Designing a minibinder against YunG

The target is the bacterial protein YunG, or possibly one domain of it. Its site is mostly helical, with exposed hydrophobic side chains bordered by charged ones.

Target sequence: MIDVNILEQIFKNCWSIDSSSKWTKENPANGQCGVTSLVLHDLYGGDIVKTWTNDGWHFYLYINGDRIDLTKSQFREPIDYRDNPSSREEAFLDTNMEQYRYLKGSVLTKIVNFFS

Starting binder, 94 residues long: QSSSEEEEEIEELREFMRINNFFMRLVFKALMKVAKFLRSGGPSSEDVKKALKYKRKLMKLLLELNEISYELEEELMEAEKKARRRRRRRRRRR

Structure prediction before any mutation:
């Protein structure tokens, strides 16, 4: 697996209004947790899991006993991680095919370019 | 189309998704190995040229598998939506 800090940097540079309508320059991870979890799940497998926050369900990846939550920066308060079971179907309710294709294509391109 | 045929179609699409994603992850791992080789600082200029050629081929393969994954995802979403609509129609008739 690529280093999590490198992944976070790559995703931050890919997140835009085209991957979430809630995106801003000041909070680029806003609204990105579902679509980001889908792309990470494509790349690494594992399980999409969720926890409840004041803003609703928060999606992230659980793999090899570790949490991968690249979008935790969108929240001002600490997250109470419960690792509740979820699925690709639930994560897709948080996004759409257009946003997902945009983010996945952008991330794949950026990863390849980063290591070139 | 019967309810059990719809469920079978959905499960077959999920299996194709799992298989396609498995191949994508293998190609992605191979790309990361080529990248590690290129960053190692030991390769000759001839080895670098070969590695770049393989990287381009692996990236093309990854993008082709990715297009297949989009097609499968769309087919799966449509099949799941159809199954939900059929369940709603049966509930409304009651």
């Amino acid at each position: 697996m690529i280093d999590v800090n490198i992944l976070e940097q790559i995703f931050k540079n890919c997140w835009s209004i085209d991957s979430s309508s809630k995106w801003t320059k000041e909070n680029p991870a806003n609204g990105q947790c579902g679509v980001t979890s889908l792309v990470l799940h494509d790349l690494y497998g594992g399980d999409i899991v969720k926890t409840w926050t004041n803003d609703g369900w928060h999606f992230y990846l659980y793999i090899n006993g570790d949490r991968i939550d690249l979008t935790k920066s969108q929240f001002r308060e600490p997250i109470d991680y419960r690792d509740n079971p979820s699925s690709r179907e639930e994560a897709f309710l948080d996004t759409n095919m257009e946003q997902y294709r945009y983010l996945k294509g952008s991330v794949l391109t950026k990863i390849v370019n980063f290591f070139s | 189309q019967s309810s059990s045929e719809e469920e079978e179609e959905i499960e077959e699409l999920r299996e194709f998704m799992r298989i396609n994603n498995f191949f994508m992850r293998l190609v992605f791992k191979a790309l990361m190995k080529v990248a590690k080789f290129l960053r190692s600082g030991g390769p000759s200029s001839e080895d670098v040229k070969k590695a770049l050629k393989y990287k381009r081929k692996l990236m093309k393969l990854l993008l082709e598998l990715n297009e297949i994954s989009y097609e499968l995802e769309e087919e799966l979403m449509e099949a799941e939506k159809k199954a939900r609509r059929r369940r709603r129609r049966r509930r409304r008739r009651r």

Every structure and outcome here is computed, and none has been confirmed by experiment.

The binder meets the site with two helices. At the start, helix 1 lies against the target's H41 to Y44, I111 and F115, while helix 2 runs past its M97, R101, K104, L108 and V112. Each mutant edits the best binder so far, called the baseline, and is compared with it.

1. What happens with R14M + E67V, one edit in each helix? Predicted binding is weaker. R14 only grazes target E89, but E67 forms a salt bridge with target R101, and neither replacement finds a steady partner. The lost charge pair is the likelier cause, though the edits are not tested separately.

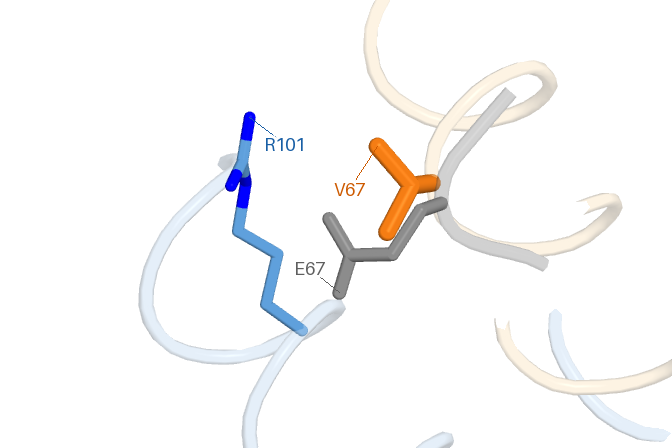
E67V near target R101, with the old side chain gray, the new one orange and target residues blue. These views use one predicted model apiece and draw its polar contacts as dashes; only those that persist from model to model count as bonds in the text.

2. How does N21V + L62F fare? It is computed to be unfavorable. F62 rests on target L108, which leucine hardly reached, while position 21 still just brushes target D42. Elsewhere, binder R25 leaves target Y44 and binder Y70 loses its hydrogen bond to the target's R101 backbone, which may outweigh the new packing.

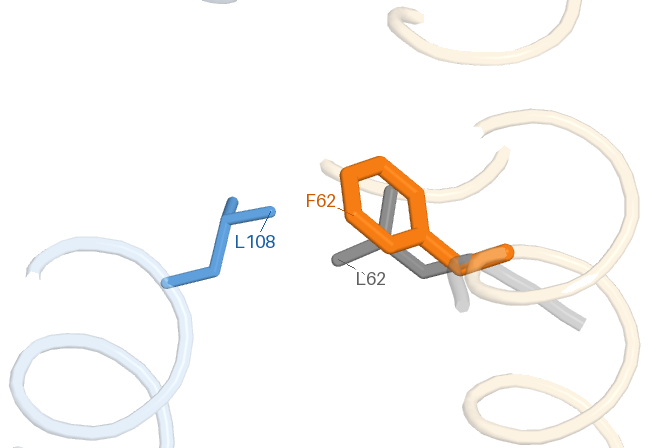
L62F beside target L108.

3. What about K55I alone, in helix 2? This mutant has weaker predicted binding. Lysine hydrogen-bonds to target S116, whereas the shorter, nonpolar isoleucine makes no lasting contact, suggesting that the polar tip matters.

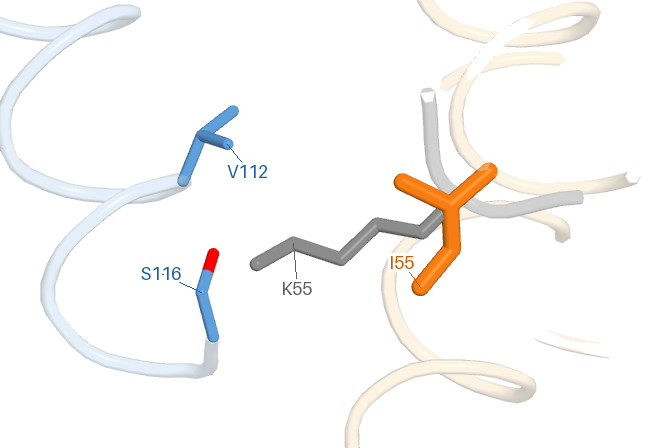
K55I with target V112 and S116.

4. Further along helix 2, what does S69A + E73I do? Predicted binding is about the same, and the baseline stays. A69 gives up a hydrogen bond to target K104. I73 loses a salt bridge to target R88 but adds Y100 to its packing against the target's F92 and M97. Nonpolar gains plausibly offset polar losses.

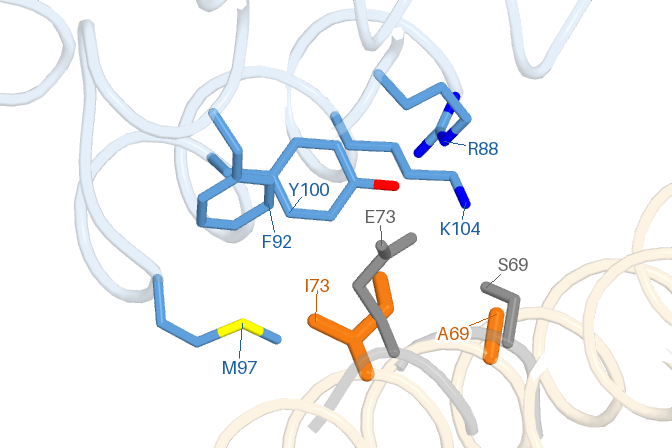
S69A + E73I among target R88, F92, M97, Y100 and K104.

5. What follows from R25Q in helix 1? The edit is computed to be unfavorable. Arginine hydrogen-bonds to the target backbone at H41 and D42. Glutamine still lies against target L43 and Y44 but bonds only to D42, probably because it offers less reach and fewer donors.

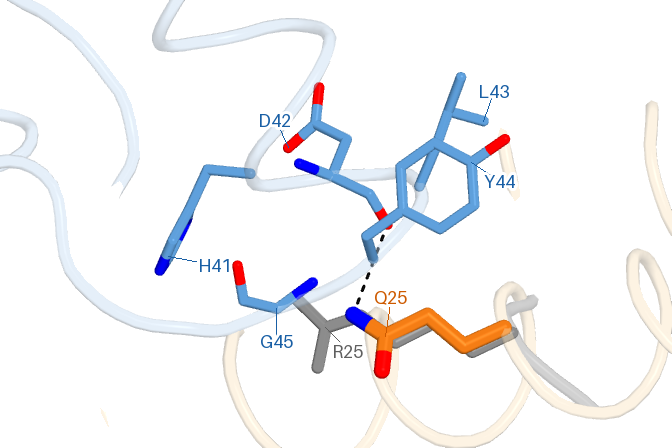
R25Q beside target H41 through G45.

6. And N66R, midway along helix 2? Predicted binding is stronger, and this mutant becomes the baseline. Asparagine hydrogen-bonds to target K104; the longer arginine instead bonds to target T109 and lies across G105 and L108. The binder also shifts, bringing its N21 and M24 to target K104 while losing the K55 bond to target S116 and the E67 salt bridge. The gain may reflect both arginine's reach and the new seating.

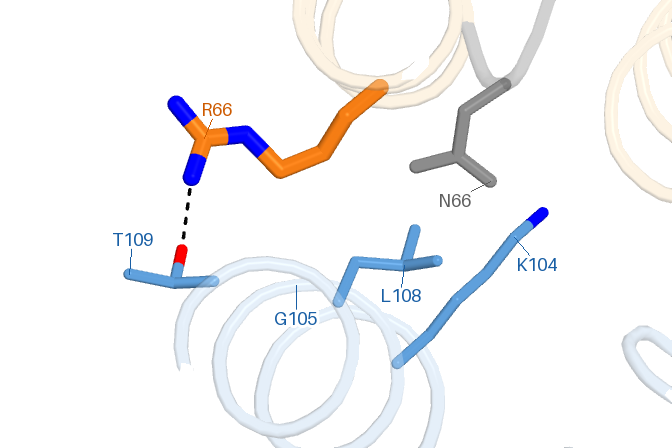
N66R with target K104, G105, L108 and T109.

7. Where does M59G + Y70M, both in helix 2, lead? To far weaker predicted binding. In the baseline, M59 covers target V112, F115 and S116, and Y70 meets target R101 and G105. The mutant cannot be placed reliably, so its contacts are unknown. Glycine removes a side chain and tends to loosen helices, making it a plausible but unproven cause.

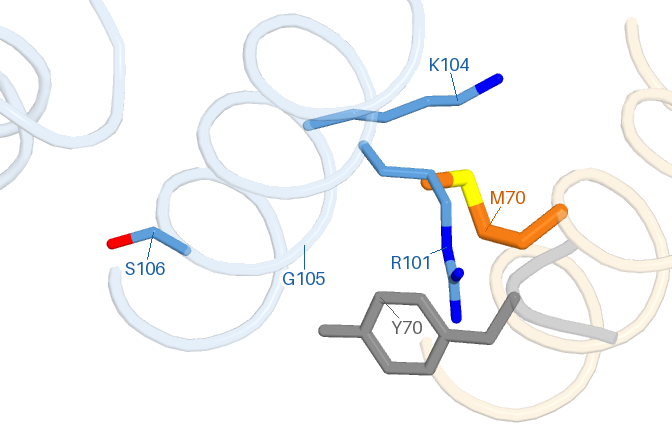
Y70M near target R101, K104, G105 and S106.

8. What comes of the neighboring edits E73F + E74P? They are computed to be strongly unfavorable. F73 sits on target M97 and Y100, and P74 on target R101, but the glutamates' salt bridges to target R101 and K104 disappear. Proline, lacking a backbone NH, may also distort helix 2.

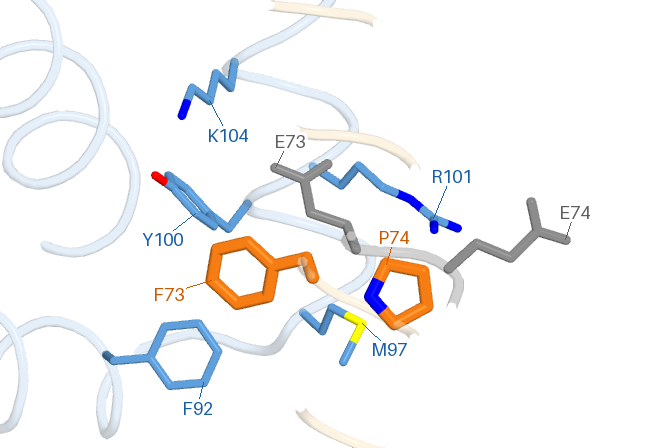
E73F + E74P among target F92, M97, Y100, R101 and K104.

9. What if two earlier edits are paired as Y70M + E73I? The combination is computed to be favorable and is carried forward. M70 loses a backbone hydrogen bond but lies along target R101, K104 and G105. I73 trades salt bridges for packing on target Y100 and R101, and binder N21 gains a hydrogen bond to target D42. Arginine and lysine have long hydrocarbon stems, which may suit these nonpolar partners, though neither edit can be credited alone.

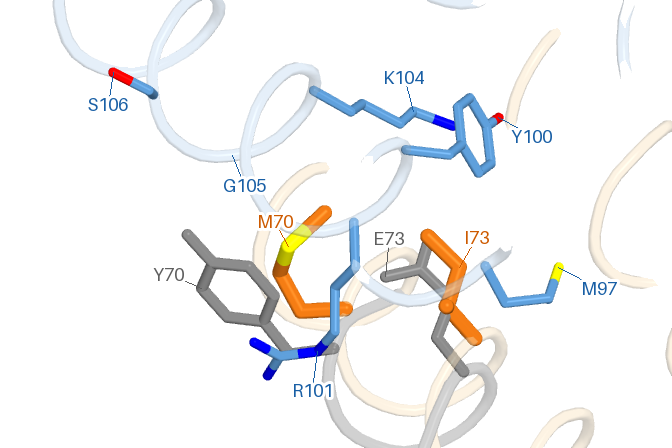
Y70M + E73I with target M97, Y100, R101, K104 and G105.

10. How does R25I + E80N compare? Predicted binding is essentially unchanged, so neither edit is kept. I25 loses arginine's hydrogen bonds but stays against target L43, Y44 and G45, while N80 gives up only a glancing contact with target M97. New packing by binder M24 on target L43 and K104 may compensate, so those bonds appear replaceable.

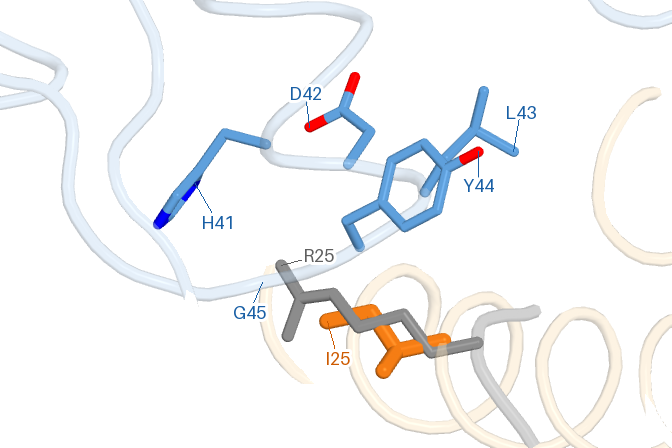
R25I beside target H41 through G45.

11. What is the effect of M70Q + L76I in helix 2? It is computed to be roughly neutral, leaving the baseline in place. Q70 hydrogen-bonds with the target's R101 backbone but no longer covers K104 and G105, perhaps an even exchange. Position 76 touches target M97 either way.

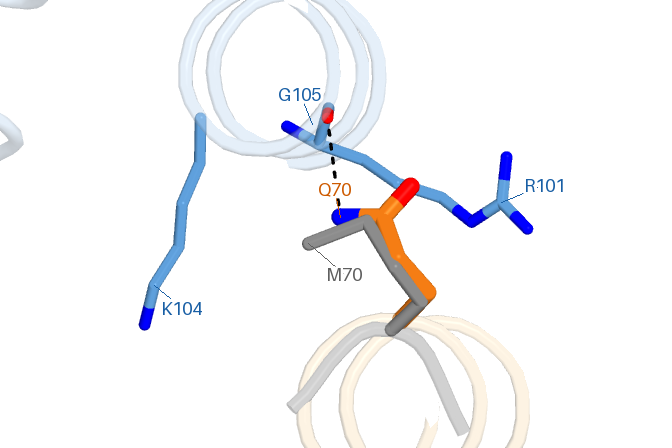
M70Q with target R101, K104 and G105.

12. And if the edits are R25W + L62K? Predicted binding is much weaker. They replace the arginine bonded to the target backbone and a leucine resting on target V112. No dependable arrangement emerges for the mutant, so crowding by tryptophan or a charge against nonpolar surface remain conjectures.

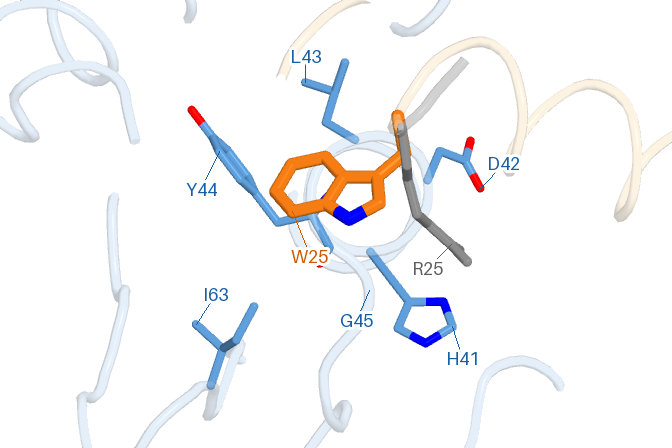
R25W, overlaid on the baseline's pose, with target H41 through G45 and I63.

13. How does L31A + K55M, spanning both helices, turn out? It is computed to be highly unfavorable. In the baseline both positions hold target F115, L31 by packing and K55 by a hydrogen bond to its backbone. Alanine is short and methionine's side chain cannot donate that bond, so both holds may fail, although the mutant's placement is too uncertain to tell.

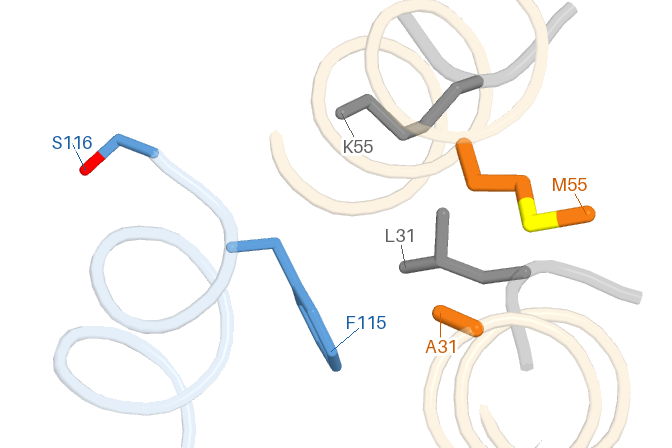
L31A + K55M near target F115 and S116.

14. What do two leucines, F28L + E74L, bring? Stronger predicted binding, and a new baseline. L28 keeps target L43 and Y44 but releases I2, I111 and F115. L74 stays on target R101 without the salt bridge. These losses do not explain the gain by themselves. Perhaps the helices settle better, since binder M24 and L62 now reach target K104 and L108, respectively.

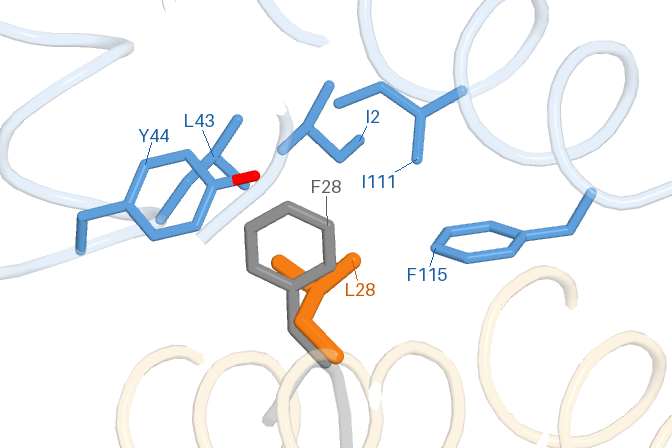
F28L among target I2, L43, Y44, I111 and F115.

15. What happens with A35V + E46K? Predicted binding stays about level, and the baseline holds. Valine in helix 1 meets target F115 as alanine does, and position 46 in helix 2 has no steady target partner with either charge.

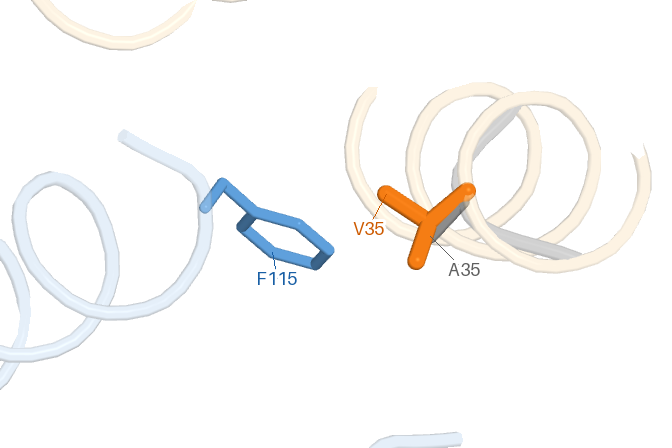
A35V beside target F115.

16. Within helix 1, how does N21D + L31W fare? The pair is computed to be unfavorable. N21 hydrogen-bonds to target D42 and K104; aspartate forms a salt bridge with K104 but puts negative charge beside D42. W31 adds target I111 to F115, while binder M24, M32 and M59 each lose some packing. Repulsion, bulk or both could be responsible.

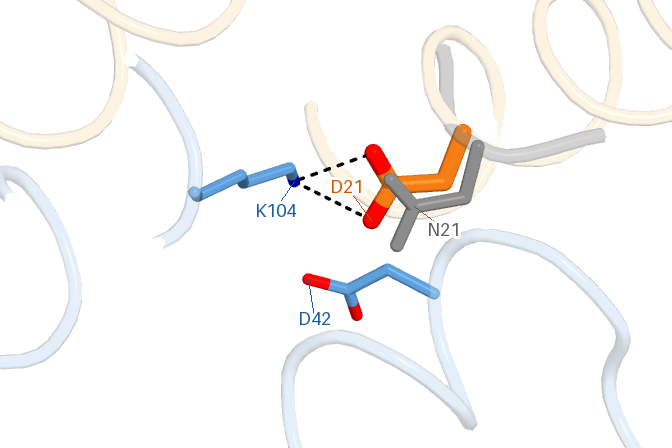
N21D with target D42 and K104.

17. What does L28W do on its own? Predicted binding is far weaker. Tryptophan adds contacts with target I2, I111 and F115 and a hydrogen bond to Y44, yet binder L31 loses target F115. Since phenylalanine also touches more than leucine and belongs to a less favored design, large rings here may prop the interface apart.

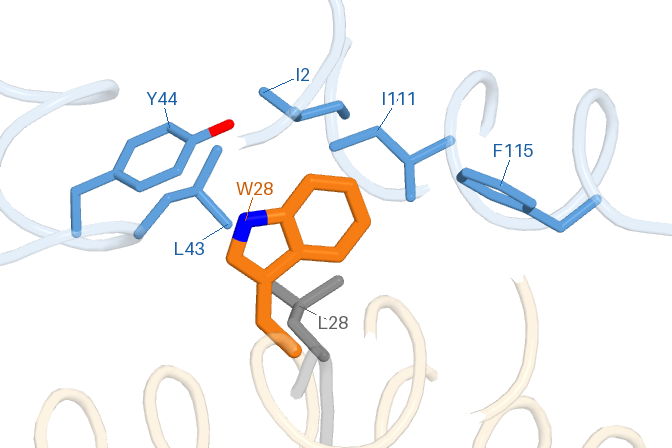
L28W among target I2, L43, Y44, I111 and F115.

The best design is mutant 14, which carries F28L + N66R + Y70M + E73I + E74L. Its predicted binding is far stronger than the starting binder's, and its interface is modelled with confidence.

Final sequence: QSSSEEEEEIEELREFMRINNFFMRLVLKALMKVAKFLRSGGPSSEDVKKALKYKRKLMKLLLELREISMELILELMEAEKKARRRRRRRRRRR

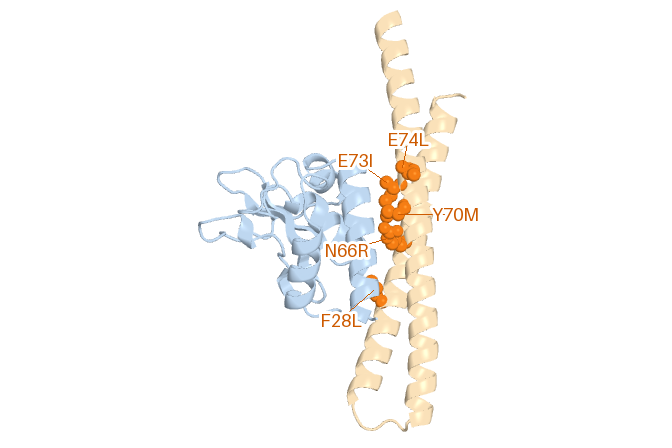
The final complex, with the target pale blue, the binder pale orange and side chains that differ from the start as orange spheres.

So what does YunG want from a binder? On helix 1, the predictions favor a neutral hydrogen-bonding residue at 21, between target D42 and K104, and a moderate hydrophobe such as leucine at 28, against target L43 and Y44. Arginine suits position 25, although isoleucine is tolerated in one pairing. Binder L31, M32, A35 and M59 gather around target F115, with K55 bonding to its backbone.

On helix 2, they favor L62 and L63 on target V112, arginine at 66 reaching target T109, and nonpolar side chains at 70, 73 and 74 around target R101, with glutamine also tolerated at 70. They disfavor tryptophan at 28, glutamine at 25 and a nonpolar residue at 55. Paired edits also caution against glycine or proline within helix 2, negative charge beside target D42, and lysine at 62.